The binder covers a patch of a bacterial plasmid stabilization protein made up of a helical stretch, the adjoining strands and loop, and the start of the chain. The binder is a nanobody of 118 residues, numbered sequentially along its chain. All structures and binding effects described here are computed, and none has been measured.

Target sequence: MRLVITEKAEKDLAGLDRRTSQRIRDAFDVMITNVNMVDLKKLKGTRDRWRLRVGDYRVLLQIVGDEATVYALRVKHRKEAYK

Starting nanobody: QVQLVESGGGLVQAGGSLRLSCVVSGSIPNLLNMGWYRQAPGKQRELVAAINVYGSTYYVDSVKGRFTISKDNAKKTVYLQMNSLKPEDTADYFCNLVILSDGIENVWGQGTQVTVSS

Modelled complex:
């Protein structure tokens, strides 16, 4: 897959400490070559929205299958992802 | 219906080389990535190498520098070039496709046996 990080997701990542931000970016690198090595779940009631779990963080994704492209939309702590 | 047929396995002496092929037939909607897995007797199936539709590759550390995954889109074929083979590479090797449908789906071939003698 190809990864596109949206402006909102980049801003979310910039708000994290460097080590946490890098851990999430490393998970993206794994995801784009091997989705089986990452913790993905499809979000109920959506056509193409997914959640990537990285430690205490959740990444909202959109996966466009016919383009083999994943968009990282938002990055939130688990306490904030459900509000 | 998508089908995967592996070939190229066999018996080889340590230090030798083999090239595995995986021919894909049928329509492949929403393909995300392709890969090779292996399973030794009594062990879990493990990822060996993966390649996505844009050509980016991944290798497990134990095969880096020895194995090369590649693809030929015109032939709908995925390859695994295995060099400097070791007895610990002995396993059943499985081709894998990852497809986006309602969820993430894995399509598997029947496997091809690789045996590396010392």
């Amino acid at each position: 897959m190809r990864l596109v990080i949206t402006e909102k997701a980049e801003k979310d990542l910039a708000g994290l400490d460097r080590r946490t931000s890098q851990r999430i970016r490393d998970a993206f690198d794994v995801m784009i070559t091997n989705v089986n090595m990452v913790d993905l779940k499809k979000l109920k009631g959506t056509r193409d929205r997914w959640r990537l779990r990285v430690g205490d963080y959740r990444v909202l994704l959109q996966i466009v299958g016919d383009e083999a492209t994943v968009y990282a939309l938002r990055v939130k702590h688990r306490k904030e992802a459900y509000k | 219906q998508v089908q995967l047929v592996e070939s190229g396995g066999g018996l080889v002496q340590a230090g030798g080389s083999l090239r595995l092929s995986c021919v894909v037939s049928g329509s492949i909607p929403n393909l995300l990535n392709m890969g090779w897995y292996r399973q030794a007797p009594g062990k879990q199936r493990e990822l060996v190498a993966a390649i996505n539709v844009y050509g980016s590759t991944y290798y497990v550390d134990s095969v880096k520098g020895r194995f090369t995954i590649s693809k030929d889109n015109a032939k709908k074929t995925v390859y695994l070039q295995m060099n400097s083979l070791k007895p610990e590479d002995t396993a059943d090797y499985f081709c894998n496709l990852v497809i986006l449908s309602d969820g993430i789906e894995n399509v598997w071939g029947q496997g091809t046996q690789v045996t590396v003698s010392s």

Each round makes one mutation in the reference, meaning the best design so far, and compares the variant with it.

## Round 1: N30Q

Judged against the reference, the N30Q variant's predicted hold on the target is looser. In CDR1, N30 rests against target G65 and hydrogen-bonds to the backbone of target D66. Glutamine keeps the amide but adds a methylene, which may overshoot this loop. The variant cannot be placed reliably, so its contacts are unknown. N30 stays.

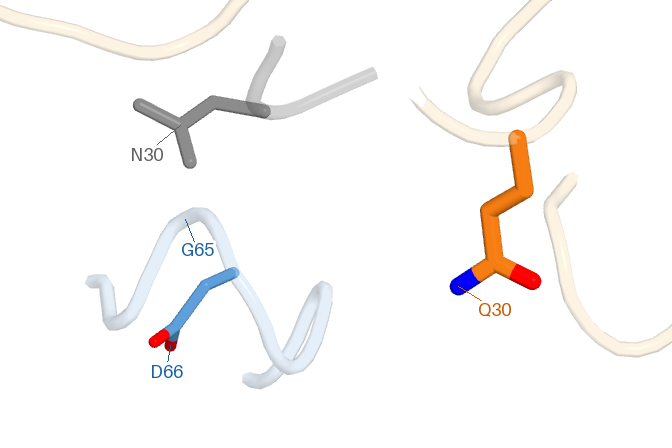
N30Q laid onto the reference pose near target G65 and D66, with the old side chain gray, the new one orange and target residues blue. The close-ups each come from a single predicted structure, whose polar contacts are dashed; some don't hold up in repeat predictions, and the text doesn't count them.

## Round 2: N106D

It would seem from the prediction that N106D leaves affinity much lower. N106, in CDR3, hydrogen-bonds to target N36. Aspartate has nearly the same shape but is charged and has no side-chain donor, either of which could upset the pairing. No dependable complex emerges, and N106 is retained.

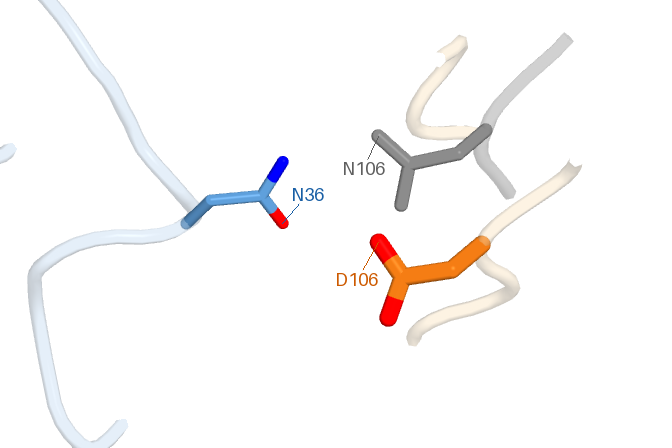
N106D beside target N36.

## Round 3: N52L

N52L, in CDR2, is predicted to strongly disfavor binding. N52 hydrogen-bonds to the backbone of target M1 and I32, linking two parts of the patch. A leucine side chain can make neither bond and would probably leave those polar groups without partners. The variant's pose is uncertain, and it is dropped.

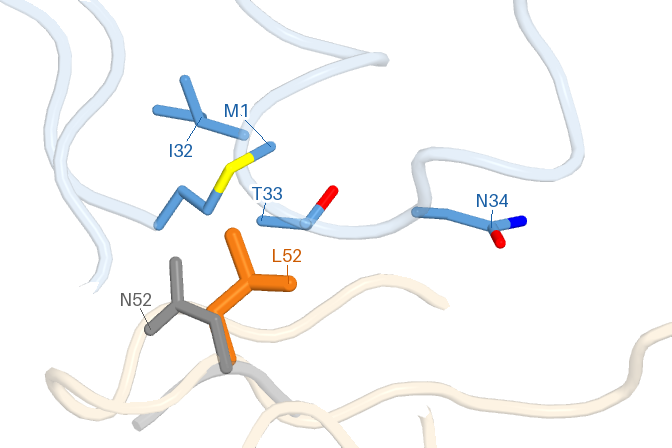
N52L overlaid on the reference pose, with target M1, I32, T33 and N34.

## Round 4: I104L

Once I104L is introduced, the nanobody becomes a tighter binder in the model. Both side chains at this CDR3 position pack against target V35 and W50, while binder N33 gains a hydrogen bond to the backbone of target V35. Leucine branches farther from the main chain than isoleucine and may let the two surfaces settle together better. This variant becomes the reference.

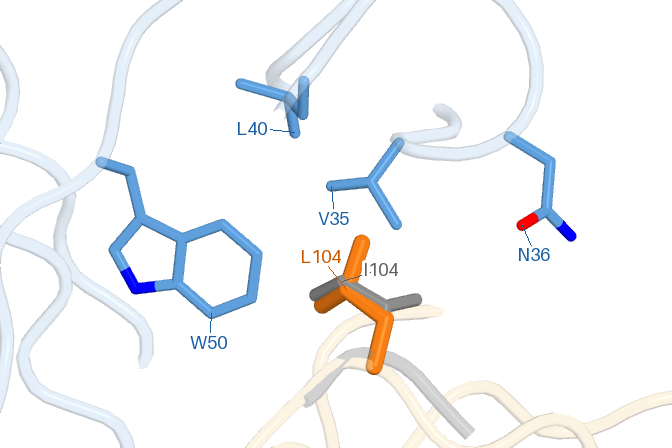
I104L among target V35, N36, L40 and W50.

## Round 5: D102E

D102E is expected to leave binding about as it is. In the reference, this CDR3 residue makes a backbone hydrogen bond with target K42; the salt bridge seen in the starting design is absent. Glutamate keeps both that hydrogen bond and the negative charge, so its extra length appears to matter little. D102 stays.

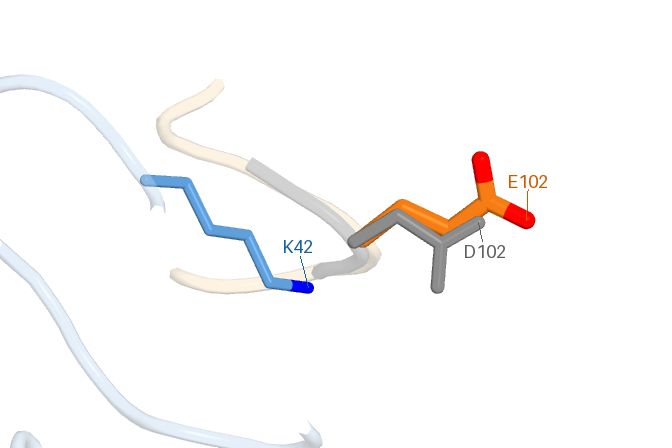
D102E next to target K42.

## Round 6: Y54H

Compared with the reference, Y54H has a looser predicted grip on the target. Y54, in CDR2, lies against target M1, R2 and A68 and hydrogen-bonds to the backbone of target E67. Histidine still meets M1 and R2, but trades the packing on A68 and the bond to E67 for a bond to the A68 backbone. The smaller ring probably spans the site less well, and tyrosine is kept.

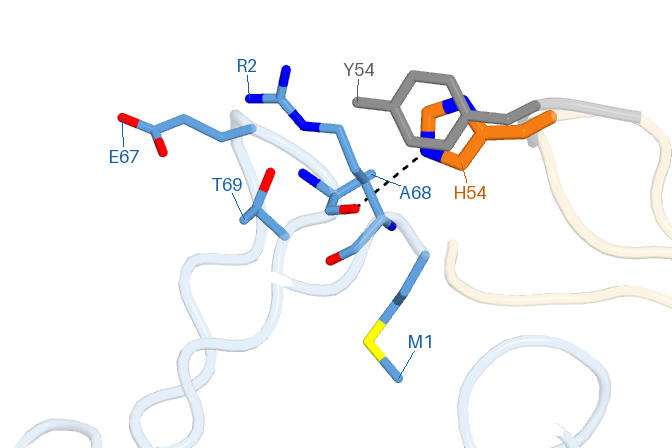
Y54H with target M1, R2, E67, A68 and T69.

## Round 7: L31M

L31M appears to lower predicted affinity. Leucine and methionine at this CDR1 position both only graze target A68, so the contacts do not explain the loss. An effect on the loop's own shape is possible. The mutation is not carried forward.

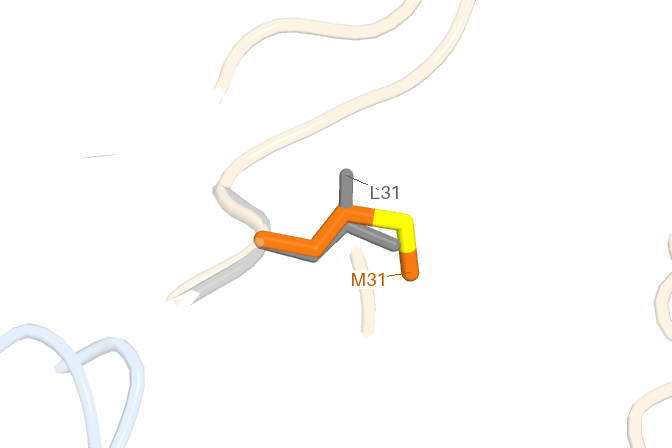
L31M, with no target residue near enough to be drawn.

## Round 8: D102F

In the computed complex, D102F weighs heavily against binding. The backbone hydrogen bond with target K42 survives, but binder N52 loses its bond to the backbone of target M1. Phenylalanine removes a negative charge near a lysine and finds no packing partner in return, which may account for part of the drop. The reference is unchanged.

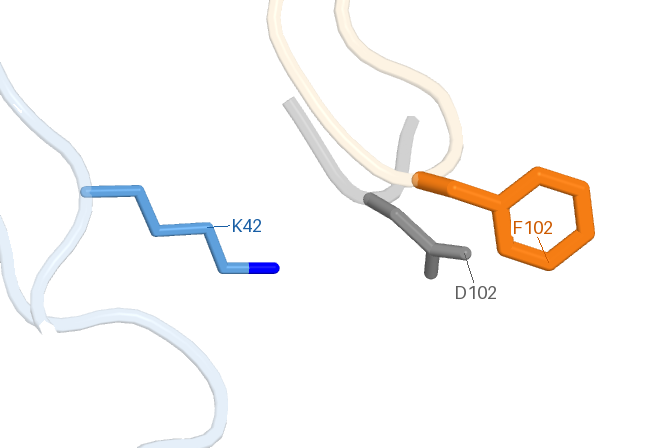
D102F beside target K42.

## Round 9: L100F

With L100F in place, the nanobody is modelled as a much weaker binder. L100, in CDR3, nestles against target W50, I63 and G65. Phenylalanine is also hydrophobic, but its larger, rigid ring may not fit that space. The model finds no convincing arrangement for the variant, and L100 remains.

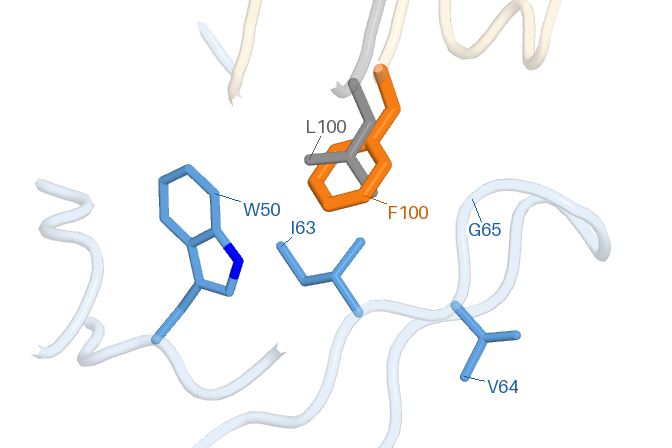
L100F with target W50, I63, V64 and G65.

## Round 10: Y54I

Y54I is expected to weaken binding. Isoleucine retains only the packing on target R2, giving up tyrosine's contacts with target M1 and A68 and its hydrogen bond to the E67 backbone. Together with the histidine result, this suggests that the site favors a long aromatic side chain with a polar tip. Y54 stays.

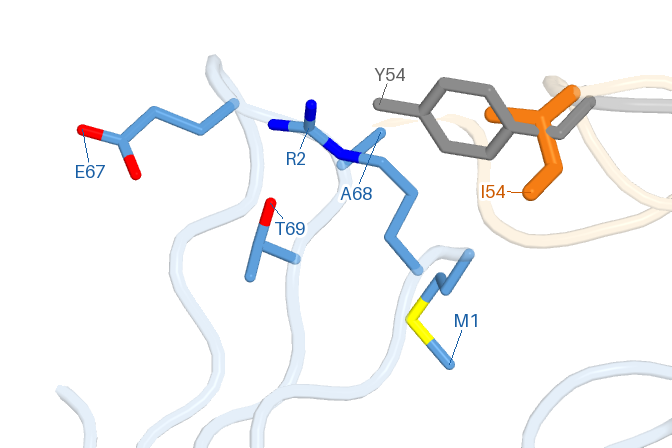
Y54I alongside target M1, R2, E67, A68 and T69.

## Round 11: N106D

Set against the reference, which now carries L104, N106D has a far looser predicted hold. The reference still pairs N106 with target N36, and the aspartate variant again lacks a trustworthy pose. The same result in two backgrounds supports a preference for the neutral amide, which is retained.

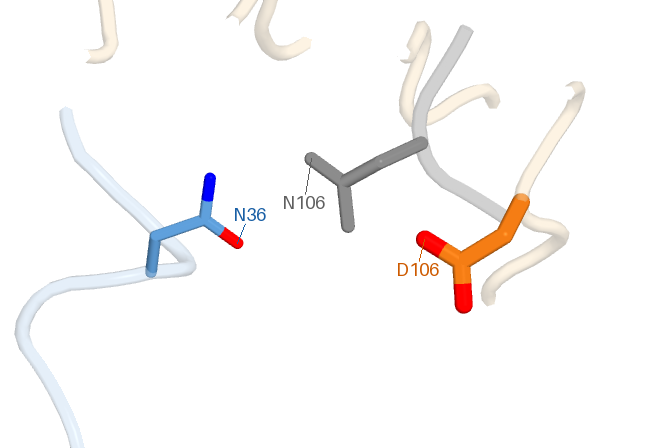
N106D and target N36.

## Round 12: N52D

The model suggests that N52D leaves affinity lower. Aspartate keeps the hydrogen bond to the backbone of target M1 but loses the one to target I32, plausibly because it lacks asparagine's donor group. Nearby, binder N33 exchanges a bond to target N34 for one to the backbone of target T33. The penalty is milder than with leucine, consistent with aspartate doing part of asparagine's job. N52 is kept.

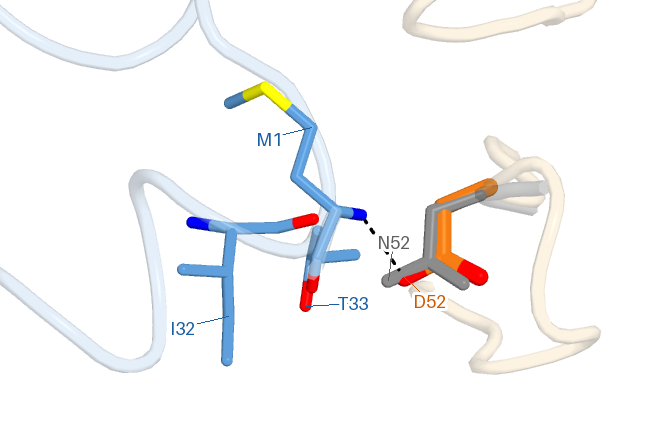
N52D near target M1, I32 and T33.

## Round 13: A50S

A50S, in CDR2, is predicted to favor binding. Serine packs against target N34 as alanine does, and the binder's framework residue Y37 gains a hydrogen bond to that same asparagine. A small hydroxyl probably suits this polar neighborhood without crowding it. The variant, carrying L104 and S50, becomes the reference.

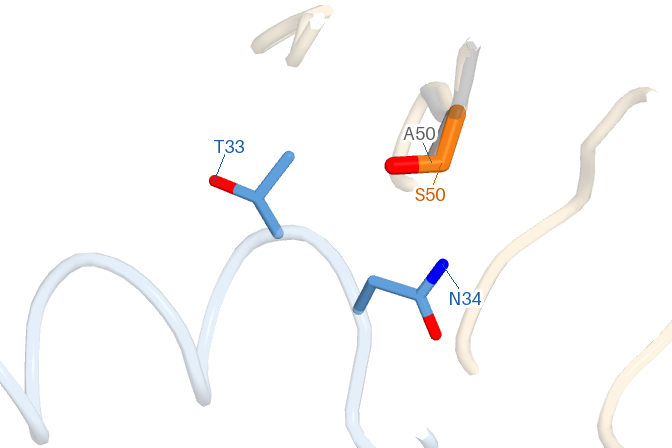
A50S beside target T33 and N34.

## Round 14: D102W

Once D102W is made, the nanobody is a weaker binder by prediction. The backbone hydrogen bond with target K42 persists, and binder Y58 picks up a contact with target M37. As with phenylalanine, losing the acid near K42 may be the cost. The contacts do not clearly explain why the larger tryptophan does less harm. D102 remains.

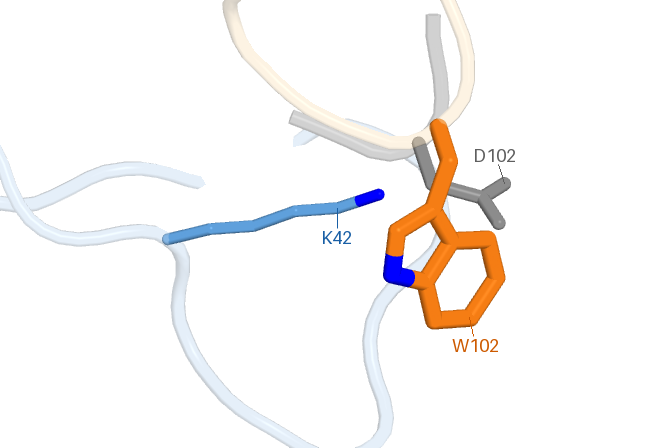
D102W next to target K42.

## Round 15: Y58L

Y58L is expected to improve binding. In the reference, Y58 of CDR2 leans on target T33. Leucine keeps that contact, and binder N52 now packs on T33 as well. The more compact side chain may allow CDR2 to sit closer to the target's helix. L58 joins L104 and S50 in the new reference.

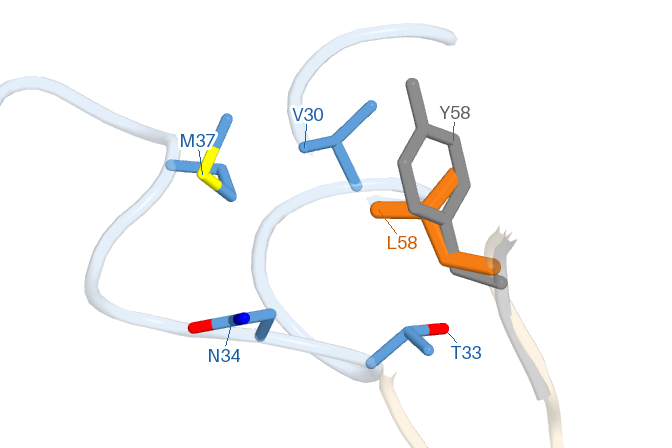
Y58L with target V30, T33, N34 and M37.

## Round 16: D102E

Relative to this reference, the predicted hold of D102E is neither appreciably firmer nor looser. The backbone hydrogen bond with target K42 is again preserved. Since every residue tried here keeps that bond, yet only glutamate matches aspartate, the side chain's charge or polarity seems to count. The reference keeps D102.

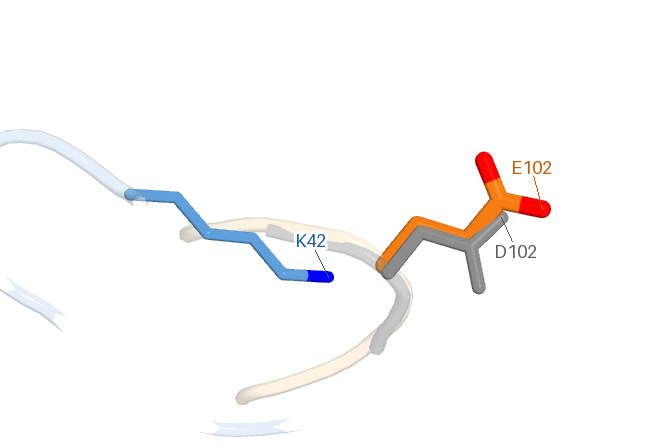
D102E and target K42.

## Round 17: S50Q

S50Q would seem to leave computed affinity far lower. In the current reference, S50 both packs against target N34 and hydrogen-bonds to it. Glutamine is polar too, but probably too long for a space that accommodates alanine and serine. Its binding geometry cannot be established with confidence, and S50 stays.

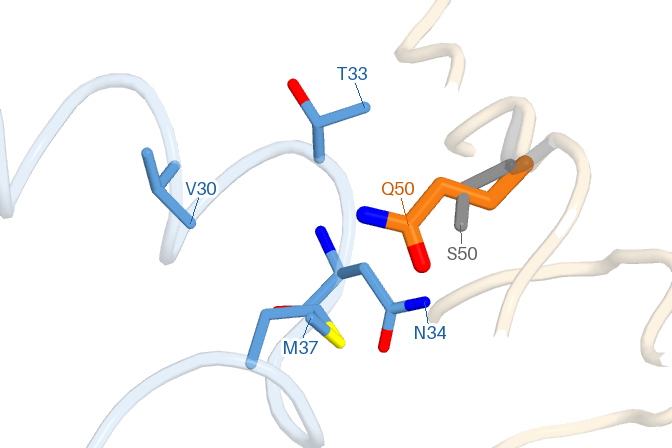
S50Q superposed on the reference pose, with target V30, T33, N34 and M37.

## Round 18: V98T

V98T, in CDR3, has a roughly neutral predicted influence on binding. Threonine has much the same shape as valine and keeps the packing on target V35. It adds a hydrogen bond to target N36, but binder Y37 loses its own bond to that residue, so the two changes may cancel. V98 is retained.

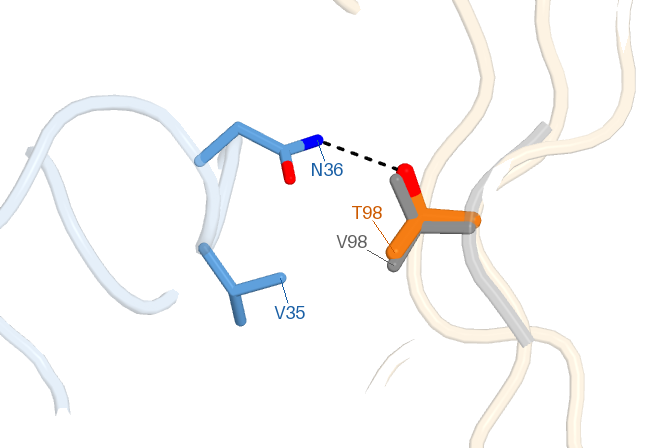
V98T beside target V35 and N36.

## The final design

The best design is the one from round 15, which combines A50S, Y58L and I104L. It is predicted to bind far better than the starting nanobody, and its interface is modelled with confidence.

Final nanobody: QVQLVESGGGLVQAGGSLRLSCVVSGSIPNLLNMGWYRQAPGKQRELVASINVYGSTLYVDSVKGRFTISKDNAKKTVYLQMNSLKPEDTADYFCNLVILSDGLENVWGQGTQVTVSS

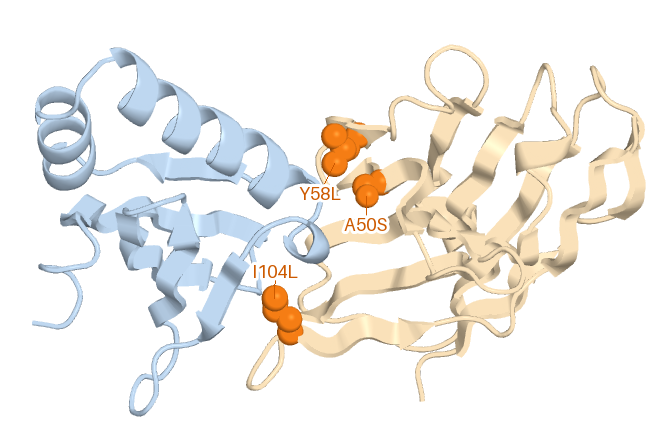
The whole final complex, with the target pale blue, the binder pale orange and the side chains that differ from the start as orange spheres.

## What the target wants

The predictions favor medium-sized aliphatic side chains on the hydrophobic patch formed by target V35, W50 and I63. Leucine is preferred at binder positions 100 and 104, and position 98 accepts valine or threonine. Leucine is also favored over tyrosine at binder position 58, against target T33.

At the polar sites, the predictions favor neutral hydrogen-bonding groups of the right length. These are asparagine at binder position 30 for the backbone of target D66, at 52 for the backbone of target M1 and I32, and at 106 for target N36. Serine suits binder position 50, facing target N34. Tyrosine is the best residue tried at binder position 54, where it spans target M1, R2, E67 and A68, and either acid serves at position 102 near target K42. Binder N33 and Y37 add hydrogen bonds along target N34 to N36, although neither was varied.

The changes the predictions disfavor in the binder are longer or bulkier side chains at 30, 50 and 100, aspartate at 52 or 106, leucine at 52, smaller replacements for Y54, aromatic rings at 102 and methionine at 31.